# Antibody Fv substitutions against a LytR/CpsA/Psr C-terminal domain

The target is the LytR/CpsA/Psr regulator C-terminal domain-containing protein from *Litorihabitans aurantiacus*.

Target sequence (residues written without a prefix): MRVLNGASVQGLAGRVGEVVSGDGWTTVVPGNYTSPQPQVSTIFYNNEDLLDEAQALGALLGIEPITELADVPTITVVLRPDFQE

Starting Fv (heavy chain H: and light chain L:, each numbered sequentially): VH: QVQLPESGPRLVKPSETLSLTCSVSGESISKSFIGITWIRQHPGKGLEWIGNIYIYGKTNYSPSLKTRLTISIDTSKNQFYLRLNSATAADTAVYYCARLRWVRVRGIFYRSNDNVWGQGTTVTVSS VL: DIVMTQSPLSLPVTPGEPASISCRSSQSLLHIFGVSFLDWYLQKPGQSPQLLIYLASNRASGVPDRFSGSGSGTYFTLKISRVEAEDVGVYYCMQSFFYPHTFGQGTKVEIK

The two are predicted to dock like this:
């Protein structure tokens, strides 16, 4: 999965990636997010087989919108300024 | 049938800690709950969101209460807790807990407060 | 914080007639794909709040079809097609798009 920092908070994606890895998720890649949309933190997944995992991730991180988007390469967490650690 | 009775002291002295419990009956929180939300209602006033907690422990707090507020979970006791330090008369209210659930609209999942709420517990903070 | 403004704040009704309540947010509640993070609650006298409408227009389980929600972005409406005596209470809109989640002031609906 990817965790993308769109919140202008230094090191946020790395720290969130550690939280996710600590809950037993593997292959977590932190990165930066520069698009203005979505305006709130959102989890994207690319097929229905990943829905349960995306929902568990939402409950772990307290991220409400969970959206199917075929164009994401893997489960993708976009962190925005609304996110509270 | 799921129920969320709130409990705790009805009277709290100023500067003391307000402590409430949301007890879950009818199902295990480890199996089917996403989390809960704490909401309060001051005498004769509207509803105020206080904060929430997800079953894995993630919390979100109202900024006006954040420095005094702790929301927690004990899965083994099937309970959620609210602690509000340094109570003042402005904390006098009815306190509710409400179940969080997933909802789906147009292929997007969101969390919404469920139609399962506690009956509310009245807390008075007075000297 | 997002300010939610309801109108009217008091709504006397005659049973059998329609009722309408509006809610305006100080910022857009619109997420991608046209979904708005706006819920409606009813608090009947002496009871806990109950969810009526979620995400602007979706009726919660067990809510009669005389209740409908509409709107998007910053302006939302709750309609009751024919008010019944059991519909009295205080209606609240709430946004869940930004933390903190915020409620409108409430609209008291009562029989005339």
């Amino acid at each position: 999965m990817r965790v993308l920092n769109g919140a202008s908070v230094q090191g946020l994606a790395g720290r969130v990636g550690e939280v996710v890895s600590g809950d037993g998720w593997t292959t977590v890649v932190p990165g930066n997010y520069t698009s203005p949309q979505p305006q709130v933190s959102t989890i994207f997944y690319n097929n229905e087989d990943l829905l349960d995992e995306a929902q568990a991730l939402g409950a772990l991180l307290g991220i409400e919108p969970i959206t199917e988007l075929a164009d994401v390469p893997t489960i993708t967490v976009v962190l925005r300024p609304d996110f509270q650690e | 049938q799921v129920q969320l009775p709130e409990s705790g002291p009805r009277l709290v002295k100023p500067s003391e800690t307000l402590s409430l419990t949301c007890s879950v009956s009818g199902e295990s929180i480890s199996k089917s709950f996403i989390g809960i939300t704490w909401i309060r209602q001051h005498p004769g006033k509207g509803l105020e969101w206080i904060g929430n907690i997800y079953i894995y422990g993630k919390t979100n707090y109202s900024p006006s209460l954040k420095t005094r507020l702790t929301i927690s979970i004990d899965t083994s006791k099937n309970q959620f807790y609210l602690r509000l330090n340094s109570a003042t008369a402005a904390d006098t209210a009815v306190y509710y807990c409400a179940r969080l659930r997933w909802v789906r609209v147009r292929g997007i999942f969101y969390r919404s407060n469920d139609n399962v709420w506690g009956q509310g517990t009245t807390v008075t903070v007075s000297s | 914080d997002i300010v939610m403004t309801q109108s009217p704040l008091s709504l006397p009704v005659t049973p059998g007639e329609p009722a309408s309540i509006s809610c305006r947010s100080s910022q857009s509640l619109l997420h991608i794909f046209g979904v708005s993070f706006l819920d409606w609650y009813l608090q009947k006298p002496g009871q806990s709040p109950q969810l009526l409408i979620y995400l602007a227009s979706n009726r919660a389980s067990g809510v009669p079809d005389r209740f409908s929600g509409s709107g998007s972005g910053t302006y939302f409406t709750l309609k009751i097609s024919r008010v019944e005596a059991e519909d009295v209470g205080v209606y609240y809109c709430m946004q869940s798009f930004f933390y903190p989640h915020t409620f409108g002031q409430g609209t008291k609906v009562e029989i005339k």

All structures and binding effects here are computed, and only experiments could confirm them.

## CDR-L1 and CDR-H3

In step 1, L:F37H in CDR-L1 comes out behind the starting design in the prediction. Neither version has a reliably placed interface, so contacts cannot explain the preference for phenylalanine over the more polar histidine. The starting design remains the baseline.

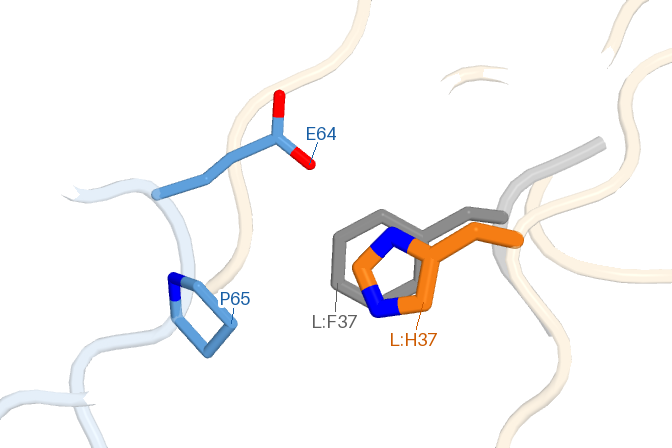
L:F37H near target E64 and P65, with the old side chain in gray, the new one in orange and target residues in blue. The close-ups each come from a single predicted structure, whose polar contacts are dashed; the description keeps to bonds found in a majority of the models.

Step 2, H:R111L + L:I32Q, is expected to enhance affinity greatly and becomes the baseline. The model now settles on a defined complex, in which H:L111 of CDR-H3 rests against E64 and L:Q32 of CDR-L1 against F44. Leucine may suit the hydrocarbon part of E64 better than a long, charged arginine does. The two substitutions arrive together, however, so neither can be credited alone.

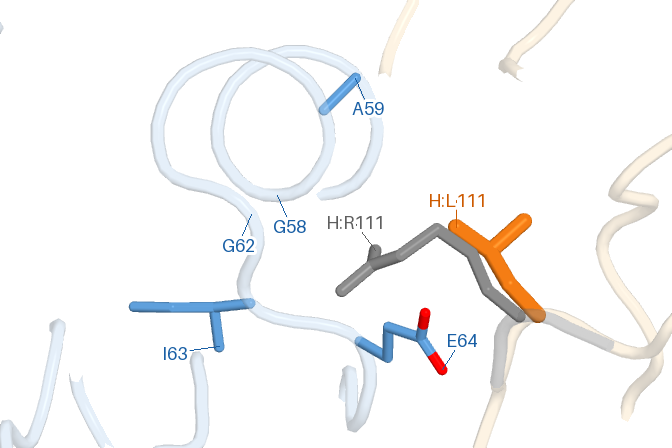
H:R111L beside target G58, A59, G62, I63 and E64.

## The heavy-chain loops along the target's helix and strand

With H:K58L + H:L111Y, step 3 falls far behind in the prediction. In the baseline, H:K58 of CDR-H2 lies against L61 and hydrogen-bonds to the Q84 backbone, while H:L111 touches E64. The variant removes the lysine's amino group and enlarges residue H:111, and its position on the target becomes uncertain. This step does not separate the two effects.

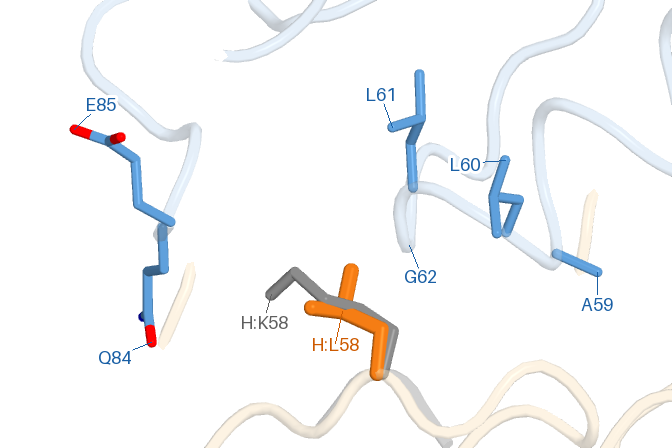
H:K58L overlaid on the baseline pose, near target A59, L60, L61, G62, Q84 and E85.

Step 4 tests H:K58L alone, which is expected to reduce affinity sharply. This substitution is enough to leave the complex ill-defined. Leucine could offer L61 a nonpolar surface, but it is shorter than lysine and its side chain cannot donate a hydrogen bond to Q84. The position probably needs both reach and a polar tip.

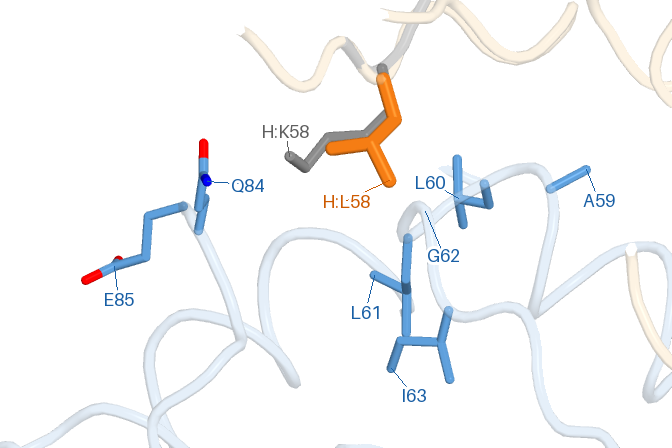
H:K58L overlaid on the baseline pose, with target A59 through I63, Q84 and E85.

H:I108Q + H:F109R, in step 5, also comes out far behind in the prediction. In the baseline, these CDR-H3 residues run along a target strand: H:I108 contacts T67, and H:F109 nestles against L51 and I66 while pairing its backbone with that of I66. The variant has no dependable placement. Polar and charged side chains plausibly suit this largely nonpolar patch poorly, though their separate costs are unknown.

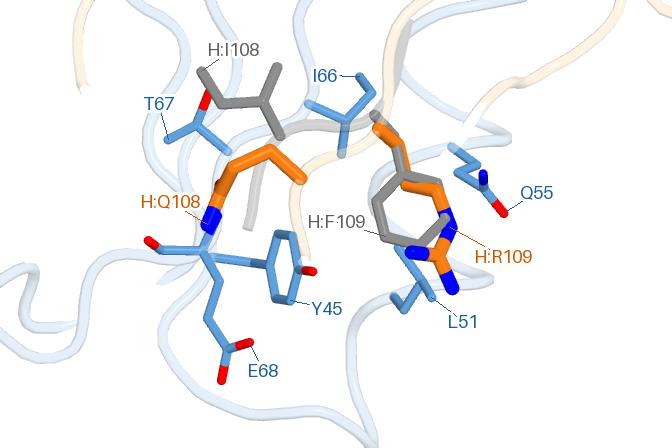
H:I108Q + H:F109R among target Y45, L51, Q55, I66, T67 and E68.

A large reduction in affinity is expected from H:Y56E in step 6. The CDR-H2 tyrosine covers A59 and L60 on the target's helix, and with glutamate the model no longer finds a clear binding mode. The likely cause is the exchange of a broad ring for a carboxylate, which is costly to bury against nonpolar side chains.

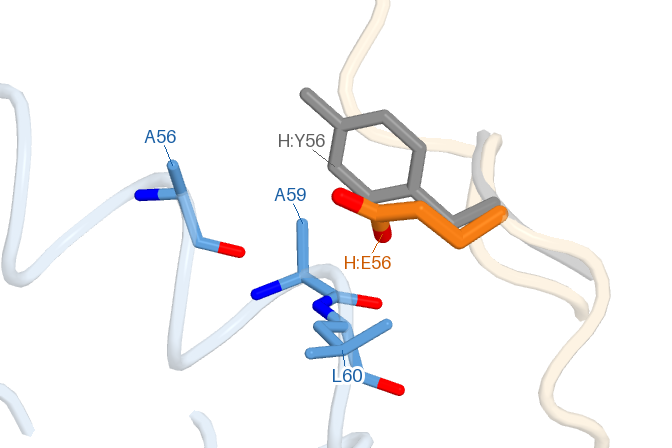
H:Y56E overlaid on the baseline pose, facing target A56, A59 and L60.

## Around E64 and the T67–E68 strand

Step 7, H:Y110V + L:F33L, comes out behind in the prediction. H:Y110 of CDR-H3 only grazes E64, and valine grazes E64 and P65. In CDR-L1, leucine keeps the contact that L:F33 makes with T67.

The larger changes lie elsewhere. The H:R104–E68 salt bridge, the backbone pairing of H:G107 with E68 and the packing of H:F109 on I66 disappear. In their place, H:K58 meets F83, the H:G107 backbone bonds to T67, and L:H31 bonds to T42. Shrinking both aromatic residues may shift the loops unfavorably, but the cost cannot be assigned to either one.

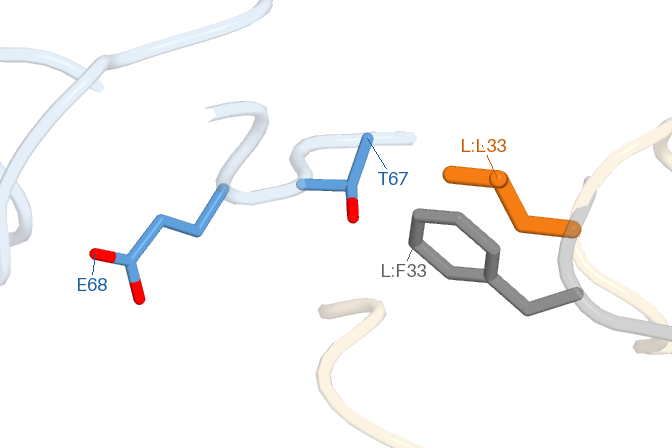
L:F33L next to target T67 and E68.

In step 8, H:L111I is expected to reduce affinity greatly. Leucine sits against E64, whereas its isomer leaves the model unsure where the Fv belongs. Hydrophobicity alone evidently does not satisfy this position. Isoleucine branches closer to the backbone, which may crowd the site or alter the shape of CDR-H3.

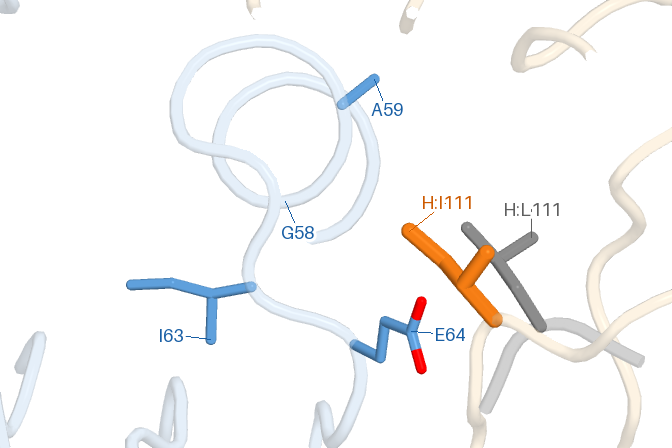
H:L111I beside target G58, A59, I63 and E64.

The prediction puts step 9, H:I34V + L:F33L, far behind the baseline. Residue H:34 of CDR-H1 brushes A59 as either isoleucine or valine, and L:L33 still meets T67. Only the H:R104–E68 salt bridge is lost, so the contacts say little about the size of the drop. L:F33L is common to steps 7 and 9, which makes it suspect, but it is never tested alone.

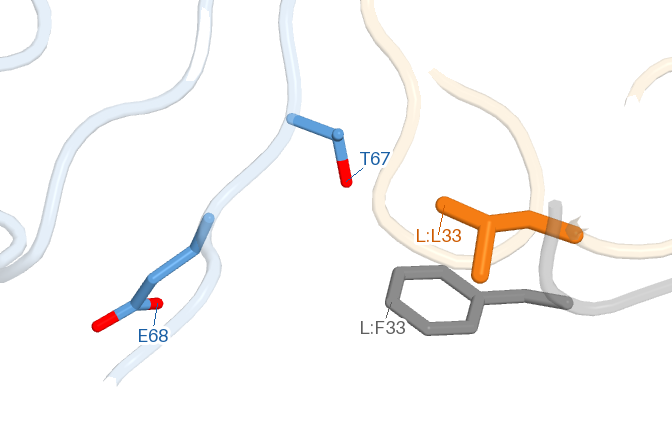
L:F33L with target T67 and E68.

Step 10 introduces H:Y54H in CDR-H2, and expected affinity falls steeply. The tyrosine lies across A59, G62 and E64 and hydrogen-bonds to E64, while the histidine variant cannot be placed with confidence. Histidine is also a polar aromatic, but it is probably too short to cover this surface and reach the glutamate at once.

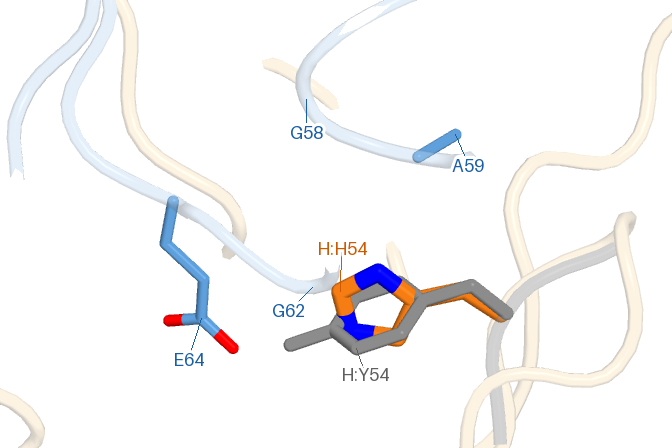
H:Y54H against target G58, A59, G62 and E64.

H:G107K comes out ahead in the prediction at step 11 and is carried into the baseline. This CDR-H3 position keeps its backbone hydrogen bond with E68, while the H:R104–E68 salt bridge and the H:F109 contact with I66 are lost. The contacts therefore do not explain the gain. Lysine may add general attraction to the acidic surface or stiffen the loop, but it shows no salt bridge of its own. The result also indicates that the H:R104 bridge is dispensable in this setting.

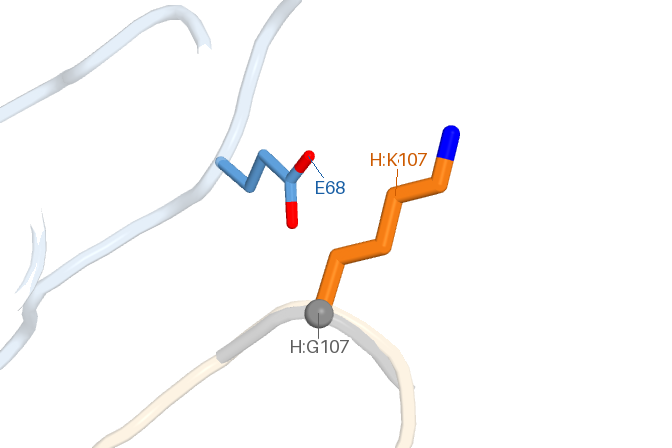
H:G107K near target E68.

In step 12, H:W102Y is expected to reduce affinity. The CDR-H3 tryptophan spans Q55 on the helix and I66 on the strand. Tyrosine keeps both contacts and adds a hydrogen bond to the Q55 backbone. The larger indole presumably fills this space better, and the added bond does not make up the difference.

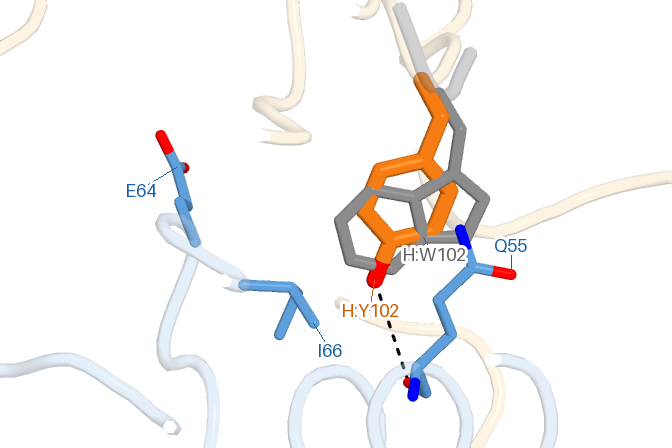
H:W102Y among target Q55, E64 and I66.

## The P38–V40 loop and the surroundings of CDR-H3

Step 13, L:F98L in CDR-L3, comes out about level in the prediction and is not retained. Leucine preserves the contact with V40 and also reaches D82, while L:H31 picks up P65. These additions bring no clear benefit, and V40 appears to accept either nonpolar partner.

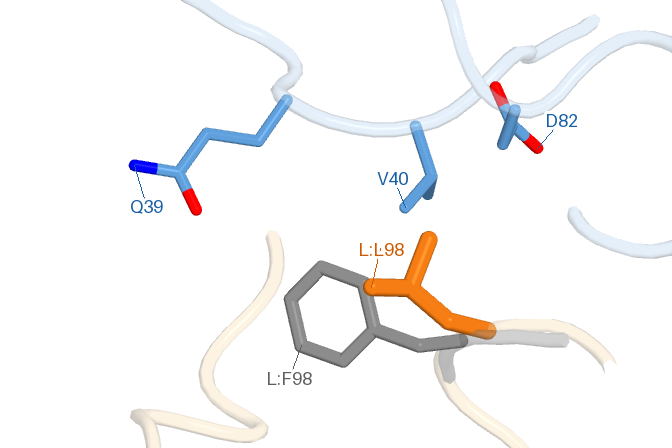
L:F98L near target Q39, V40 and D82.

L:H31F, in step 14, is expected to enhance affinity and joins the baseline. The CDR-L1 histidine packs only against P38, whereas phenylalanine extends over P38, V40, T42 and P65. Neighboring L:Q32 also gains a hydrogen bond to T67. A nonpolar ring probably suits this patch of prolines, valine and threonine better than the polar imidazole does.

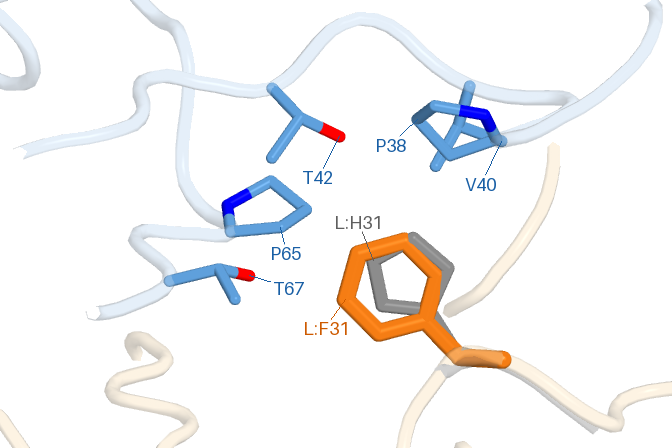
L:H31F among target P38, V40, T42, P65 and T67.

At step 15, H:F33K in CDR-H1 lands far behind in the prediction. Neither side chain touches the target consistently, so the effect seems indirect. H:Y110, which in the current baseline hydrogen-bonds to E64 and rests on P65, loses both interactions. New contacts of H:Y56 with A56, H:K58 with G62 and H:F109 with I66 do not compensate. The phenylalanine may help hold the binding loops in shape.

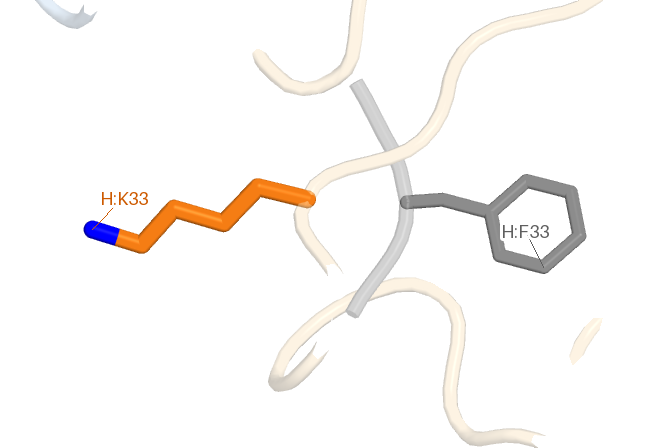
H:F33K, with no target residue close enough to be drawn.

Step 16 applies H:L111Y alone and is expected to reduce affinity severely. The leucine's contact with E64 gives way to an unresolved complex, as it does in the paired substitution of step 3. Together with the isoleucine result, this suggests a snug site that tolerates neither a bulky ring nor branching near the backbone.

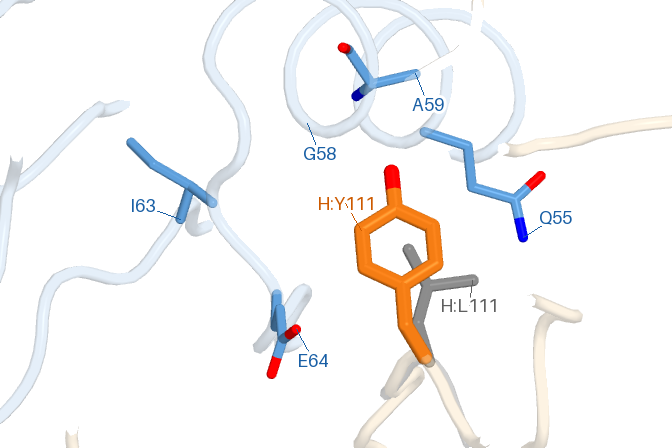
H:L111Y beside target Q55, G58, A59, I63 and E64.

In step 17, L:F97L in CDR-L3 leaves expected affinity essentially unchanged, and the baseline stands. Leucine retains V40 and adds Q39, which also gains contact with L:F98 and a hydrogen bond from the L:L30 backbone. As at L:98, a longer list of contacts does not translate into an advantage.

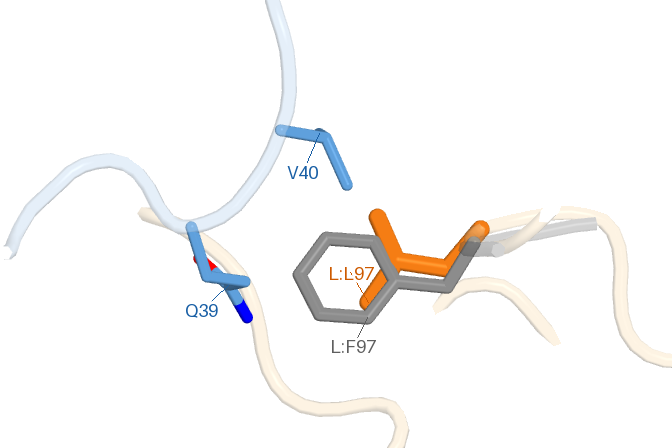
L:F97L next to target Q39 and V40.

## The resulting interface

The best design is the step 14 baseline, which carries H:G107K + H:R111L + L:H31F + L:I32Q. It comes out far ahead of the starting Fv in the prediction and has a well-defined modelled interface.

Its sequence is: VH: QVQLPESGPRLVKPSETLSLTCSVSGESISKSFIGITWIRQHPGKGLEWIGNIYIYGKTNYSPSLKTRLTISIDTSKNQFYLRLNSATAADTAVYYCARLRWVRVRKIFYLSNDNVWGQGTTVTVSS VL: DIVMTQSPLSLPVTPGEPASISCRSSQSLLFQFGVSFLDWYLQKPGQSPQLLIYLASNRASGVPDRFSGSGSGTYFTLKISRVEAEDVGVYYCMQSFFYPHTFGQGTKVEIK

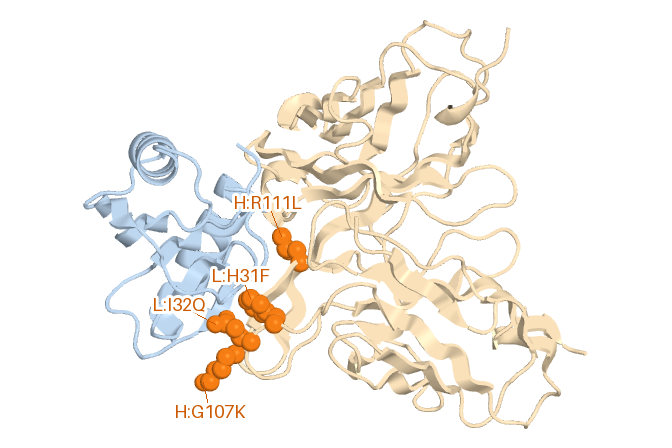
The whole final complex, with the target in pale blue, the Fv in pale orange and side chains that differ from the start as orange spheres.

The predictions favor large, closely fitting side chains over the target's helix and adjacent strand: H:Y56 on A59 and L60, H:W102 between Q55 and I66, and the nonpolar pair H:I108 and H:F109 on T67 and L51. CDR-H3 also pairs its backbone with I66 and E68, and lysine is preferred to glycine at H:107.

E64 is the polar center of the site. It takes hydrogen bonds from H:N52, H:Y54 and H:Y110 and packs against H:L111, where leucine is the best residue tried. Toward the target's C terminus, the long, polar H:K58 and the H:Y61 backbone bond to Q84.

On the light chain, the predictions favor phenylalanine at L:31 over P38, V40, T42 and P65, flanked by L:Q32 at F44 and T67, L:F33 at T67 and L:F37 at P65. L:97 and L:98 are more tolerant, each accepting phenylalanine or leucine against V40 when changed singly.

The changes to avoid are charges on the nonpolar patches, smaller rings at H:54 or H:102, leucine at H:58, and isoleucine or tyrosine at H:111. H:F33 is also worth keeping, although it makes no steady contact with the target.